# Reading a nanobody's interface with thioredoxin

The starting design is a nanobody that sits over the active site of a eukaryotic thioredoxin, a small protein that reduces disulfide bonds. It meets the target mainly through its framework and its third binding loop, CDR3.

Target sequence: MVHHVKDQGDLEAKLTEAGASLVVIDFFATWCGPCKIIAPKLEELSAEYPDVVFLKVDVDECEDIATDYNISAMPTFVFIKNKEKVESFSGASYDLLKEKVLKLK

Starting nanobody: QVQLVESGGGLVQPGGSLRLSCAASGRPLDNDLDNWVRQPPGKGLEWVSGIIVSDGTTTYADSVEGRFTIIRDNDKKMVYLQMTSLKTEDTAVYYCARTTLLSVTKLPEGQGTQVTVSS

Structure prediction before any mutation:
């Protein structure tokens, strides 16, 4: 299941709860077509890798989080371990997303 | 740079039909996605439908699936949204936008076309 982040406090709690587990953050917008197209695939991926924490952030609901991560294109996927960003990329590429999850988990 | 101009909005009764048009100044590239996005009164933008240029695959938001059809006519450089079984909840300004299939960097730029569904 992909958790919809409510605010910065919620994000911090999820990062703390993840511990050493990989965290994947999907930065999206409700008006972003590519975001909507890849969203079902992200849910499938979250079910396939239950040891990975999957989060999503609506850049319009959480402008402060989006600014902190310098988000300029949607979707953008950010990969975090131990509360530190280890990788990011933009674009609705399921193949690349799965490749990064397998590499970093 | 491709410019997109929306038209065809109007006042219709619930259950009615309407076809929106989007005139593009240029041909799409194979990896483009043509989109309809709407803004209901007092709410944020929401994606409605998309059509993938390379293979014609159509996608729809759950709220409109089965009622709306996105159509592309490359010869006329037009994208259409055929709306049927309209509901009051479909009242919105409708915008068309061309993005890559992969990502979006900015909001729709047109003036939009107003659709009002009211008794």
């Amino acid at each position: 299941m992909v958790h919809h982040v409510k605010d910065q406090g919620d994000l911090e709690a999820k990062l703390t709860e993840a511990g050493a587990s990989l965290v994947v953050i999907d930065f999206f917008a409700t008006w972003c077509g590519p975001c909507k197209i890849i969203a079902p695939k992200l849910e499938e991926l979250s079910a396939e890798y239950p040891d990975v924490v999957f989060l999503k952030v609506d850049v319009d609901e959480c402008e402060d989080i989006a600014t902190d991560y310098n988000i300029s294109a949607m979707p953008t996927f950010v990969f975090i371990k131990n509360k530190e960003k280890v990788e990011s990329f933009s674009g609705a590429s399921y193949d690349l997303l799965k490749e990064k999850v397998l590499k970093l988990k | 740079q491709v410019q997109l101009v929306e038209s065809g909005g109007g006042l219709v009764q619930p259950g009615g039909s309407l076809r929106l048009s989007c005139a593009a100044s240029g041909r799409p590239l194979d990896n483009d996605l043509d989109n309809w996005v709407r803004q209901p009164p007092g709410k944020g933008l929401e994606w409605v439908s998309g059509i993938i240029v390379s293979d014609g695959t159509t996608t729809y938001a759950d709220s409109v699936e089965g009622r709306f059809t996105i159509i592309r006519d490359n010869d006329k450089k037009m994208v259409y949204l055929q709306m049927t079984s309209l509901k009051t909840e479909d009242t919105a300004v409708y915008y068309c936008a061309r993005t890559t299939l992969l990502s979006v960097t900015k909001l729709p730029e047109g003036q939009g076309t107003q659709v009002t569904v009211s008794s």

Numbering runs sequentially along each chain, not by an antibody scheme. The nanobody's framework residues Leu45 and Trp47 hydrogen-bond to target Thr30 and lie against target Trp31. In CDR3, Leu102 and Val104 make backbone hydrogen bonds with target Ala92 and Met74, respectively.

All structures and binding changes here are computed predictions, not laboratory measurements. Each mutant is made from, and compared with, the best design so far, called the parent.

## CDR1 and the middle of CDR3

The first substitution, L102D, replaces the leucine whose backbone pairs with target Ala92. The mutant is a better predicted binder and becomes the parent. Asp102 keeps the same hydrogen bond, so the contacts do not explain the gain, though a short, polar side chain may be more comfortable here.

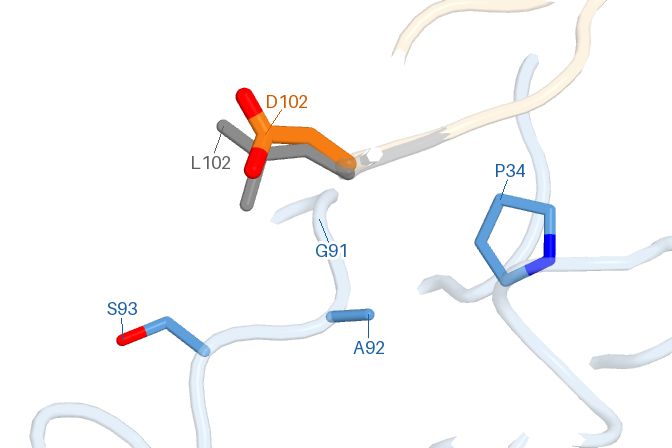
L102D beside target Pro34, Gly91 and Ala92, with the old side chain gray, the new one orange and target residues blue. Here and below, any dashes link polar atoms that lie close in one sampled model; the text counts only contacts that most of the models share.

Next, L33V shortens a CDR1 residue resting on Gly33, Pro34 and Ile37 of the target helix, while T100S trims a CDR3 residue that grazes target Pro34. The pair is predicted to stabilize the complex, and both are carried forward. Neither new residue holds a steady contact, but nanobody Asp102 now meets target Gly91. Less bulk may let the loop settle, although the two effects cannot be separated.

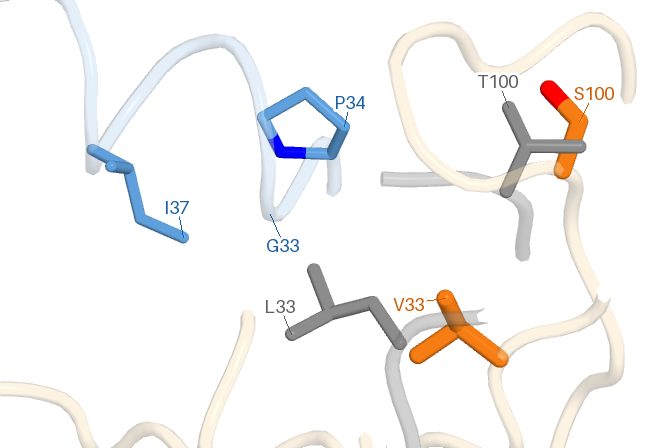
L33V and T100S near target Gly33, Pro34 and Ile37.

L101W and V104L enlarge two CDR3 residues. Leu101 only brushes target Pro34, whereas Val104 nestles against target Trp31, Cys32 and Pro34. This mutant is a far poorer predicted binder. It has no reliable placement on the target, perhaps because of crowding at either position.

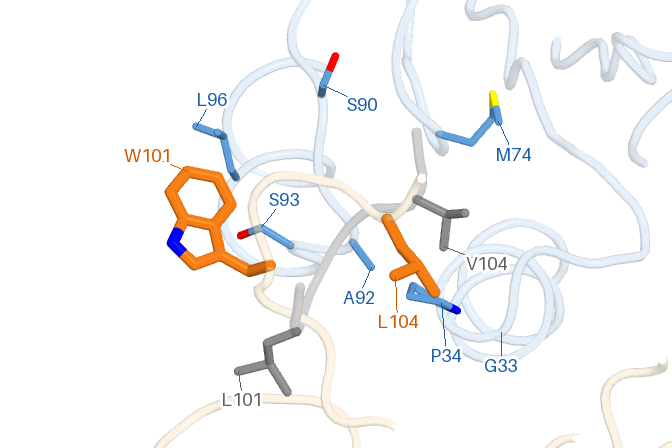
L101W and V104L with target Pro34, Met74 and Ala92.

D102L restores leucine where aspartate touches target Gly91 and bonds to Ala92. The reversal is predicted to destabilize the complex, so Asp102 stays. Leucine makes both contacts too, suggesting that the preference for aspartate, now seen in two backgrounds, reflects polarity or size.

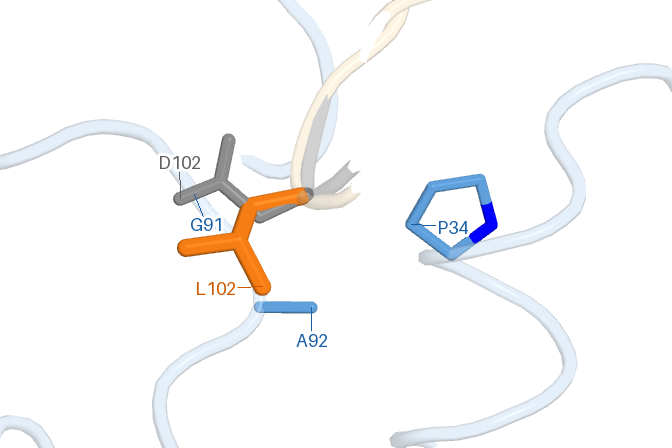
D102L beside target Pro34, Gly91 and Ala92.

## CDR3 against target Trp31 and Ala73

Nanobody Leu107 leans on target Trp31, and L107Y puts an aromatic ring in its place. The result is a much poorer predicted binder. No dependable bound arrangement emerges; the long, rigid tyrosine may not fit beside the tryptophan.

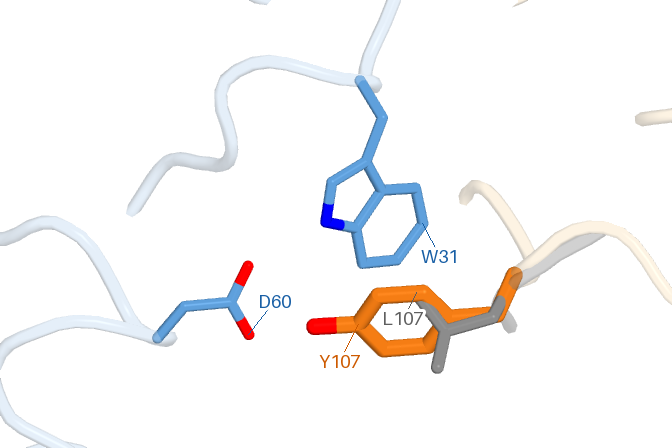
L107Y laid onto the parent's pose, with target Trp31 and Asp60.

T105V exchanges a hydroxyl for a methyl on the nanobody threonine that contacts target Ala73. It is predicted to destabilize the complex greatly, and the mutant's position on the target is uncertain. Since valine and threonine are nearly the same shape, lost polarity is a plausible cause.

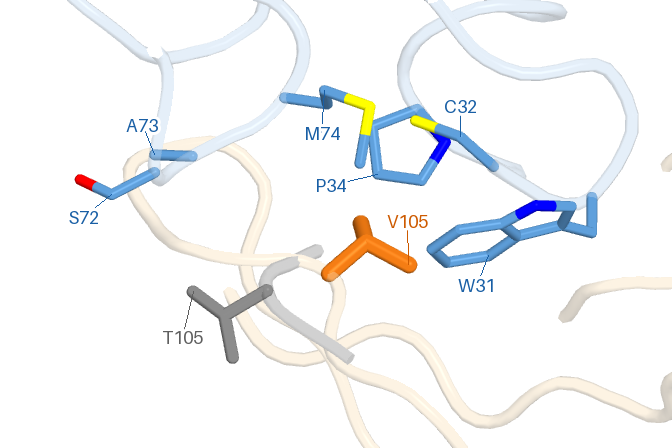
T105V with target Trp31, Ser72, Ala73 and Met74.

L107P replaces the leucine on target Trp31 with proline. This mutant is a far better predicted binder and takes over as parent. Pro107 keeps the contact, and framework Val37 now reaches the same tryptophan. Proline's compact ring often sits well on aromatic faces, and its restricted backbone may help CDR3 and the framework close around Trp31.

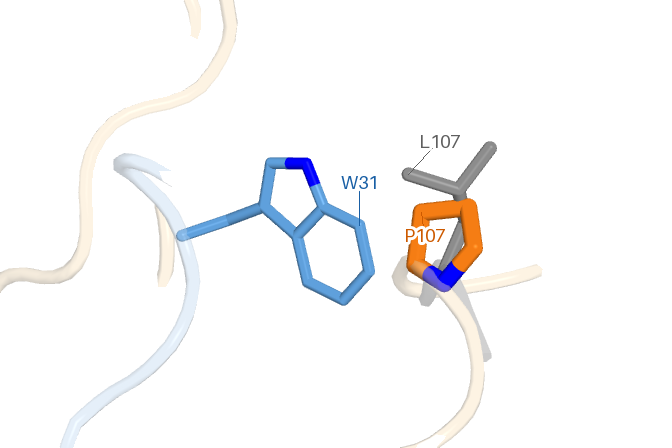
L107P next to target Trp31.

In the new parent, T105Y swaps the threonine against target Ala73 for tyrosine. A large destabilization is predicted, with no trustworthy docked structure. A hydroxyl alone is apparently not enough, at least when it comes on a bulky ring.

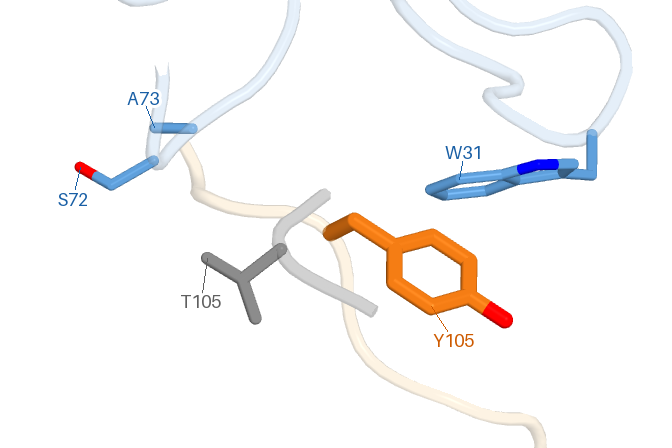
T105Y near target Trp31, Ser72 and Ala73.

## The target helix and the loop at Gly91

T59S removes a methyl group from a nanobody residue on the flank of CDR2 that rests on target Ile37. Predicted binding is essentially unchanged, and the parent keeps Thr59. Serine only skims Ile37, which suggests that this contact contributes little.

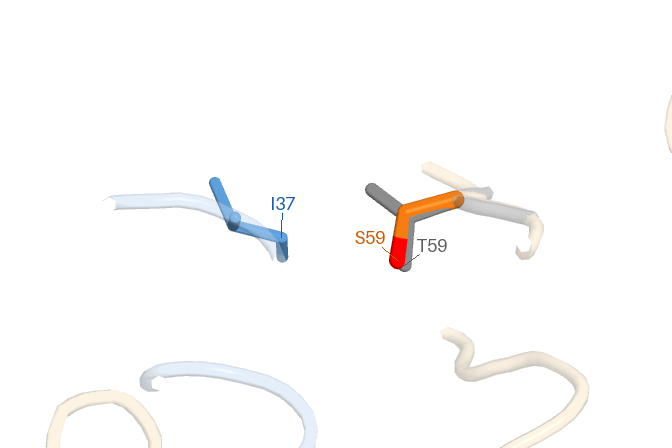
T59S beside target Ile37.

D102P puts proline where the nanobody's aspartate meets target Gly91 and Ala92. The mutant is a much poorer predicted binder. Both local contacts survive, but nanobody Val37 loses target Trp31. Proline may constrain the loop in a way that is felt across the interface, and it also removes the charge.

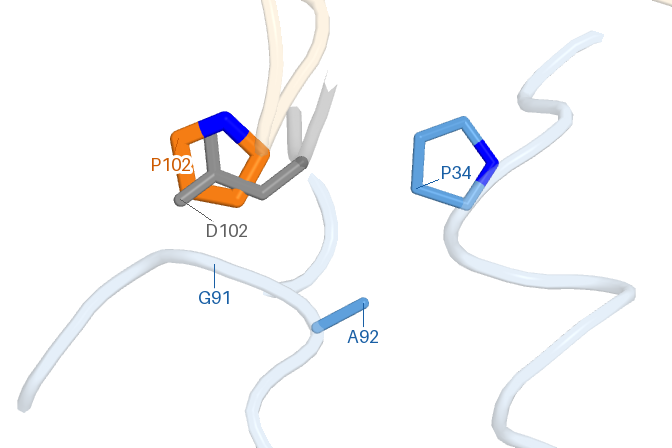
D102P with target Pro34, Gly91 and Ala92.

D102T and S103G change that aspartate together with its neighbor, a serine lightly touching target Pro34, Met74, Pro75 and Gly91. Together they are predicted to destabilize the complex strongly. Thr102 retains the bond to Ala92, but neither residue reaches Gly91. The missing charge, glycine's flexibility or both could be responsible.

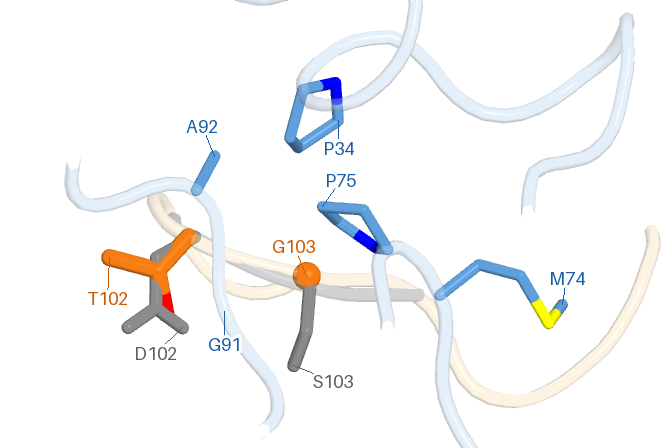
D102T and S103G among target Pro34, Met74, Pro75, Gly91 and Ala92.

## Between the active site and target Met74

V104F and T105S alter the valine on target Trp31, Cys32 and Pro34 and the threonine on target Ala73. This is a far poorer predicted binder. Phe104 preserves valine's contacts, including the bond to target Met74, while Ser105 makes only glancing contact with target Trp31, Ser72 and Ala73. Either extra bulk at 104 or looser packing at 105 might account for the loss.

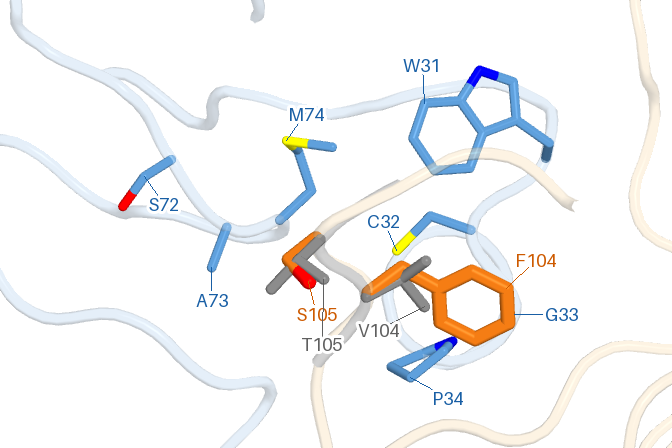
V104F and T105S with target Trp31, Cys32, Pro34, Ala73 and Met74.

Another mutant combines V104F, at that same active-site contact, with V33L, at a CDR1 valine that has no lasting hold on the target. The complex is predicted to be greatly destabilized. Leu33 regains the target helix, while Phe104 keeps Trp31 and Met74 but trades Cys32 and Pro34 for Ala73. Nanobody Leu101 gains a backbone bond to target Ala92, yet Trp47, Thr59 and Asp102 lose target Cys32, Ile37 and Gly91, respectively. The added bulk seems to unsettle the wider fit.

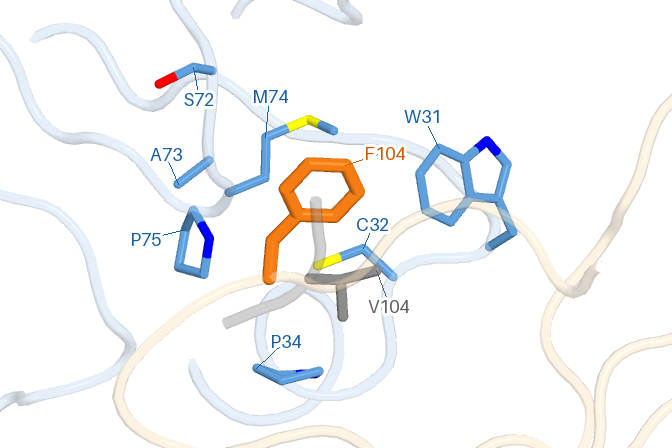
V104F in the mutant that also carries V33L, with target Trp31, Cys32, Pro34, Ala73 and Met74.

T105E brings a negative charge to the threonine's place against target Ala73. The mutant is about as good a predicted binder as the parent, which is retained. Glu105 maintains the contact. Set beside valine and tyrosine, this suggests that the position accepts polar, nonaromatic side chains of different lengths.

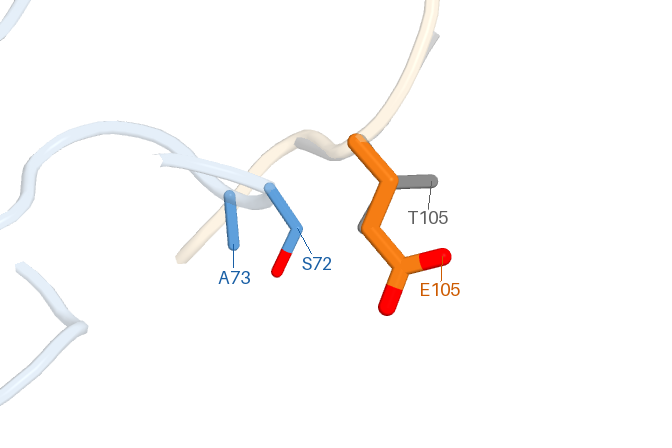
T105E beside target Ser72 and Ala73.

V104W changes only the valine lying on target Trp31, Cys32 and Pro34. It yields a far poorer predicted binder. The new tryptophan holds Trp31, Cys32 and the backbone bond to Met74 but loses Pro34. As a lone substitution, it is the clearest sign that this site has little room for a large side chain.

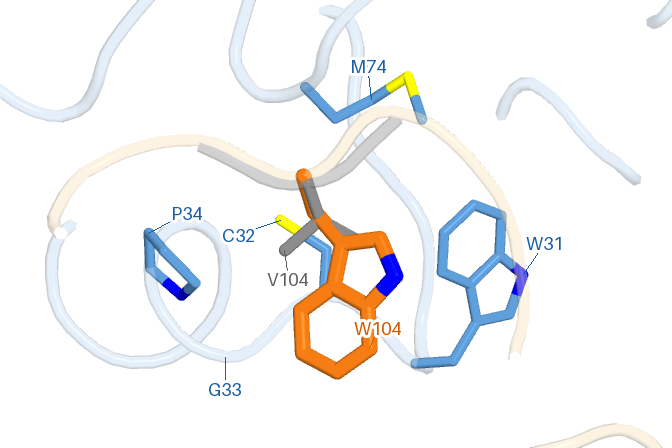
V104W with target Trp31, Cys32, Pro34 and Met74.

S103D adds a carboxylate where the nanobody's serine brushes target Pro34, Met74, Pro75 and Gly91. It is predicted to destabilize the complex severely, leaving no reliable pose. These surroundings are largely nonpolar and probably offer a charged group little in return for the water it must shed.

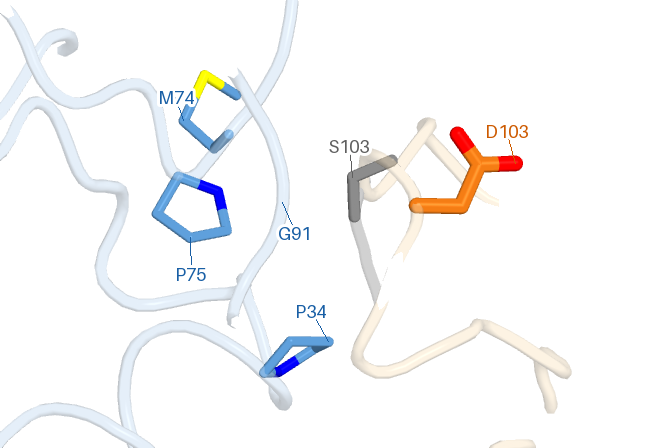
S103D among target Pro34, Met74, Pro75 and Gly91.

D102I and V104L replace the two CDR3 residues that bond to the backbones of target Ala92 and Met74. The mutant is a much poorer predicted binder, and its pose shifts. Ile102 takes over the former contacts of Val104, Leu104 moves along to bond with target Ser72, and Ser100 pairs with target Ala92. The framework loses both hydrogen bonds to target Thr30. Isoleucine may compete for valine's hydrophobic site, though neither substitution is tested alone.

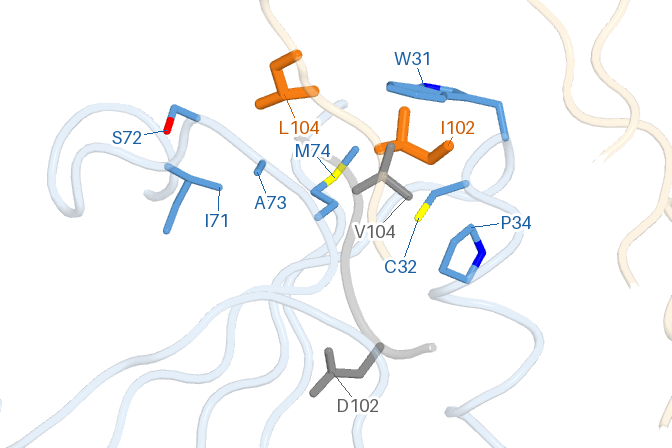
D102I and V104L with the parent laid onto the new pose, near target Trp31, Pro34, Ser72 and Met74.

## The interface as a whole

The best design of the series carries L33V, T100S, L102D and L107P. It is a far better predicted binder than the start, and its interface is modelled with confidence.

Final nanobody: QVQLVESGGGLVQPGGSLRLSCAASGRPLDNDVDNWVRQPPGKGLEWVSGIIVSDGTTTYADSVEGRFTIIRDNDKKMVYLQMTSLKTEDTAVYYCARTSLDSVTKPPEGQGTQVTVSS

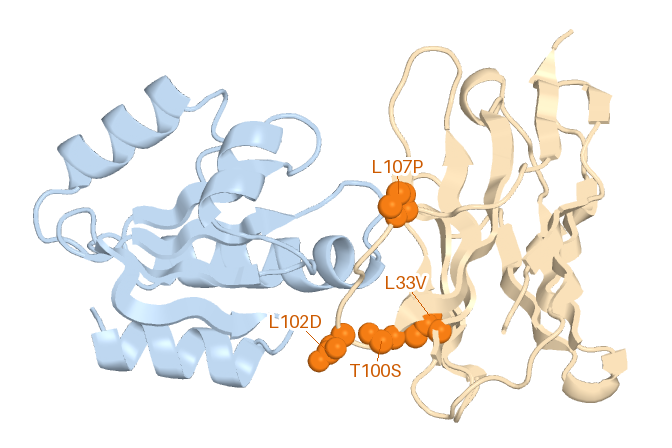
The final complex, with thioredoxin pale blue, the nanobody pale orange and side chains that differ from the start as orange spheres.

The predictions favor a binder that surrounds target Trp31 with nonpolar side chains, here Val37, Leu45, Trp47, Val104 and Pro107. Backbone hydrogen bonds hold this cluster in place, from binder positions 45 and 47 to target Thr30, from 104 to Met74 and from 102 to Ala92.

Within CDR3, they favor aspartate at 102, a small neutral serine at 103, a compact valine at 104, threonine or glutamate at 105 and proline at 107. Smaller residues at binder positions 33 and 100 are preferred as a pair, while 59 accepts threonine or serine. They argue against bulk at 104, tyrosine at 105 or 107, valine at 105, aspartate at 103, and leucine or proline at 102.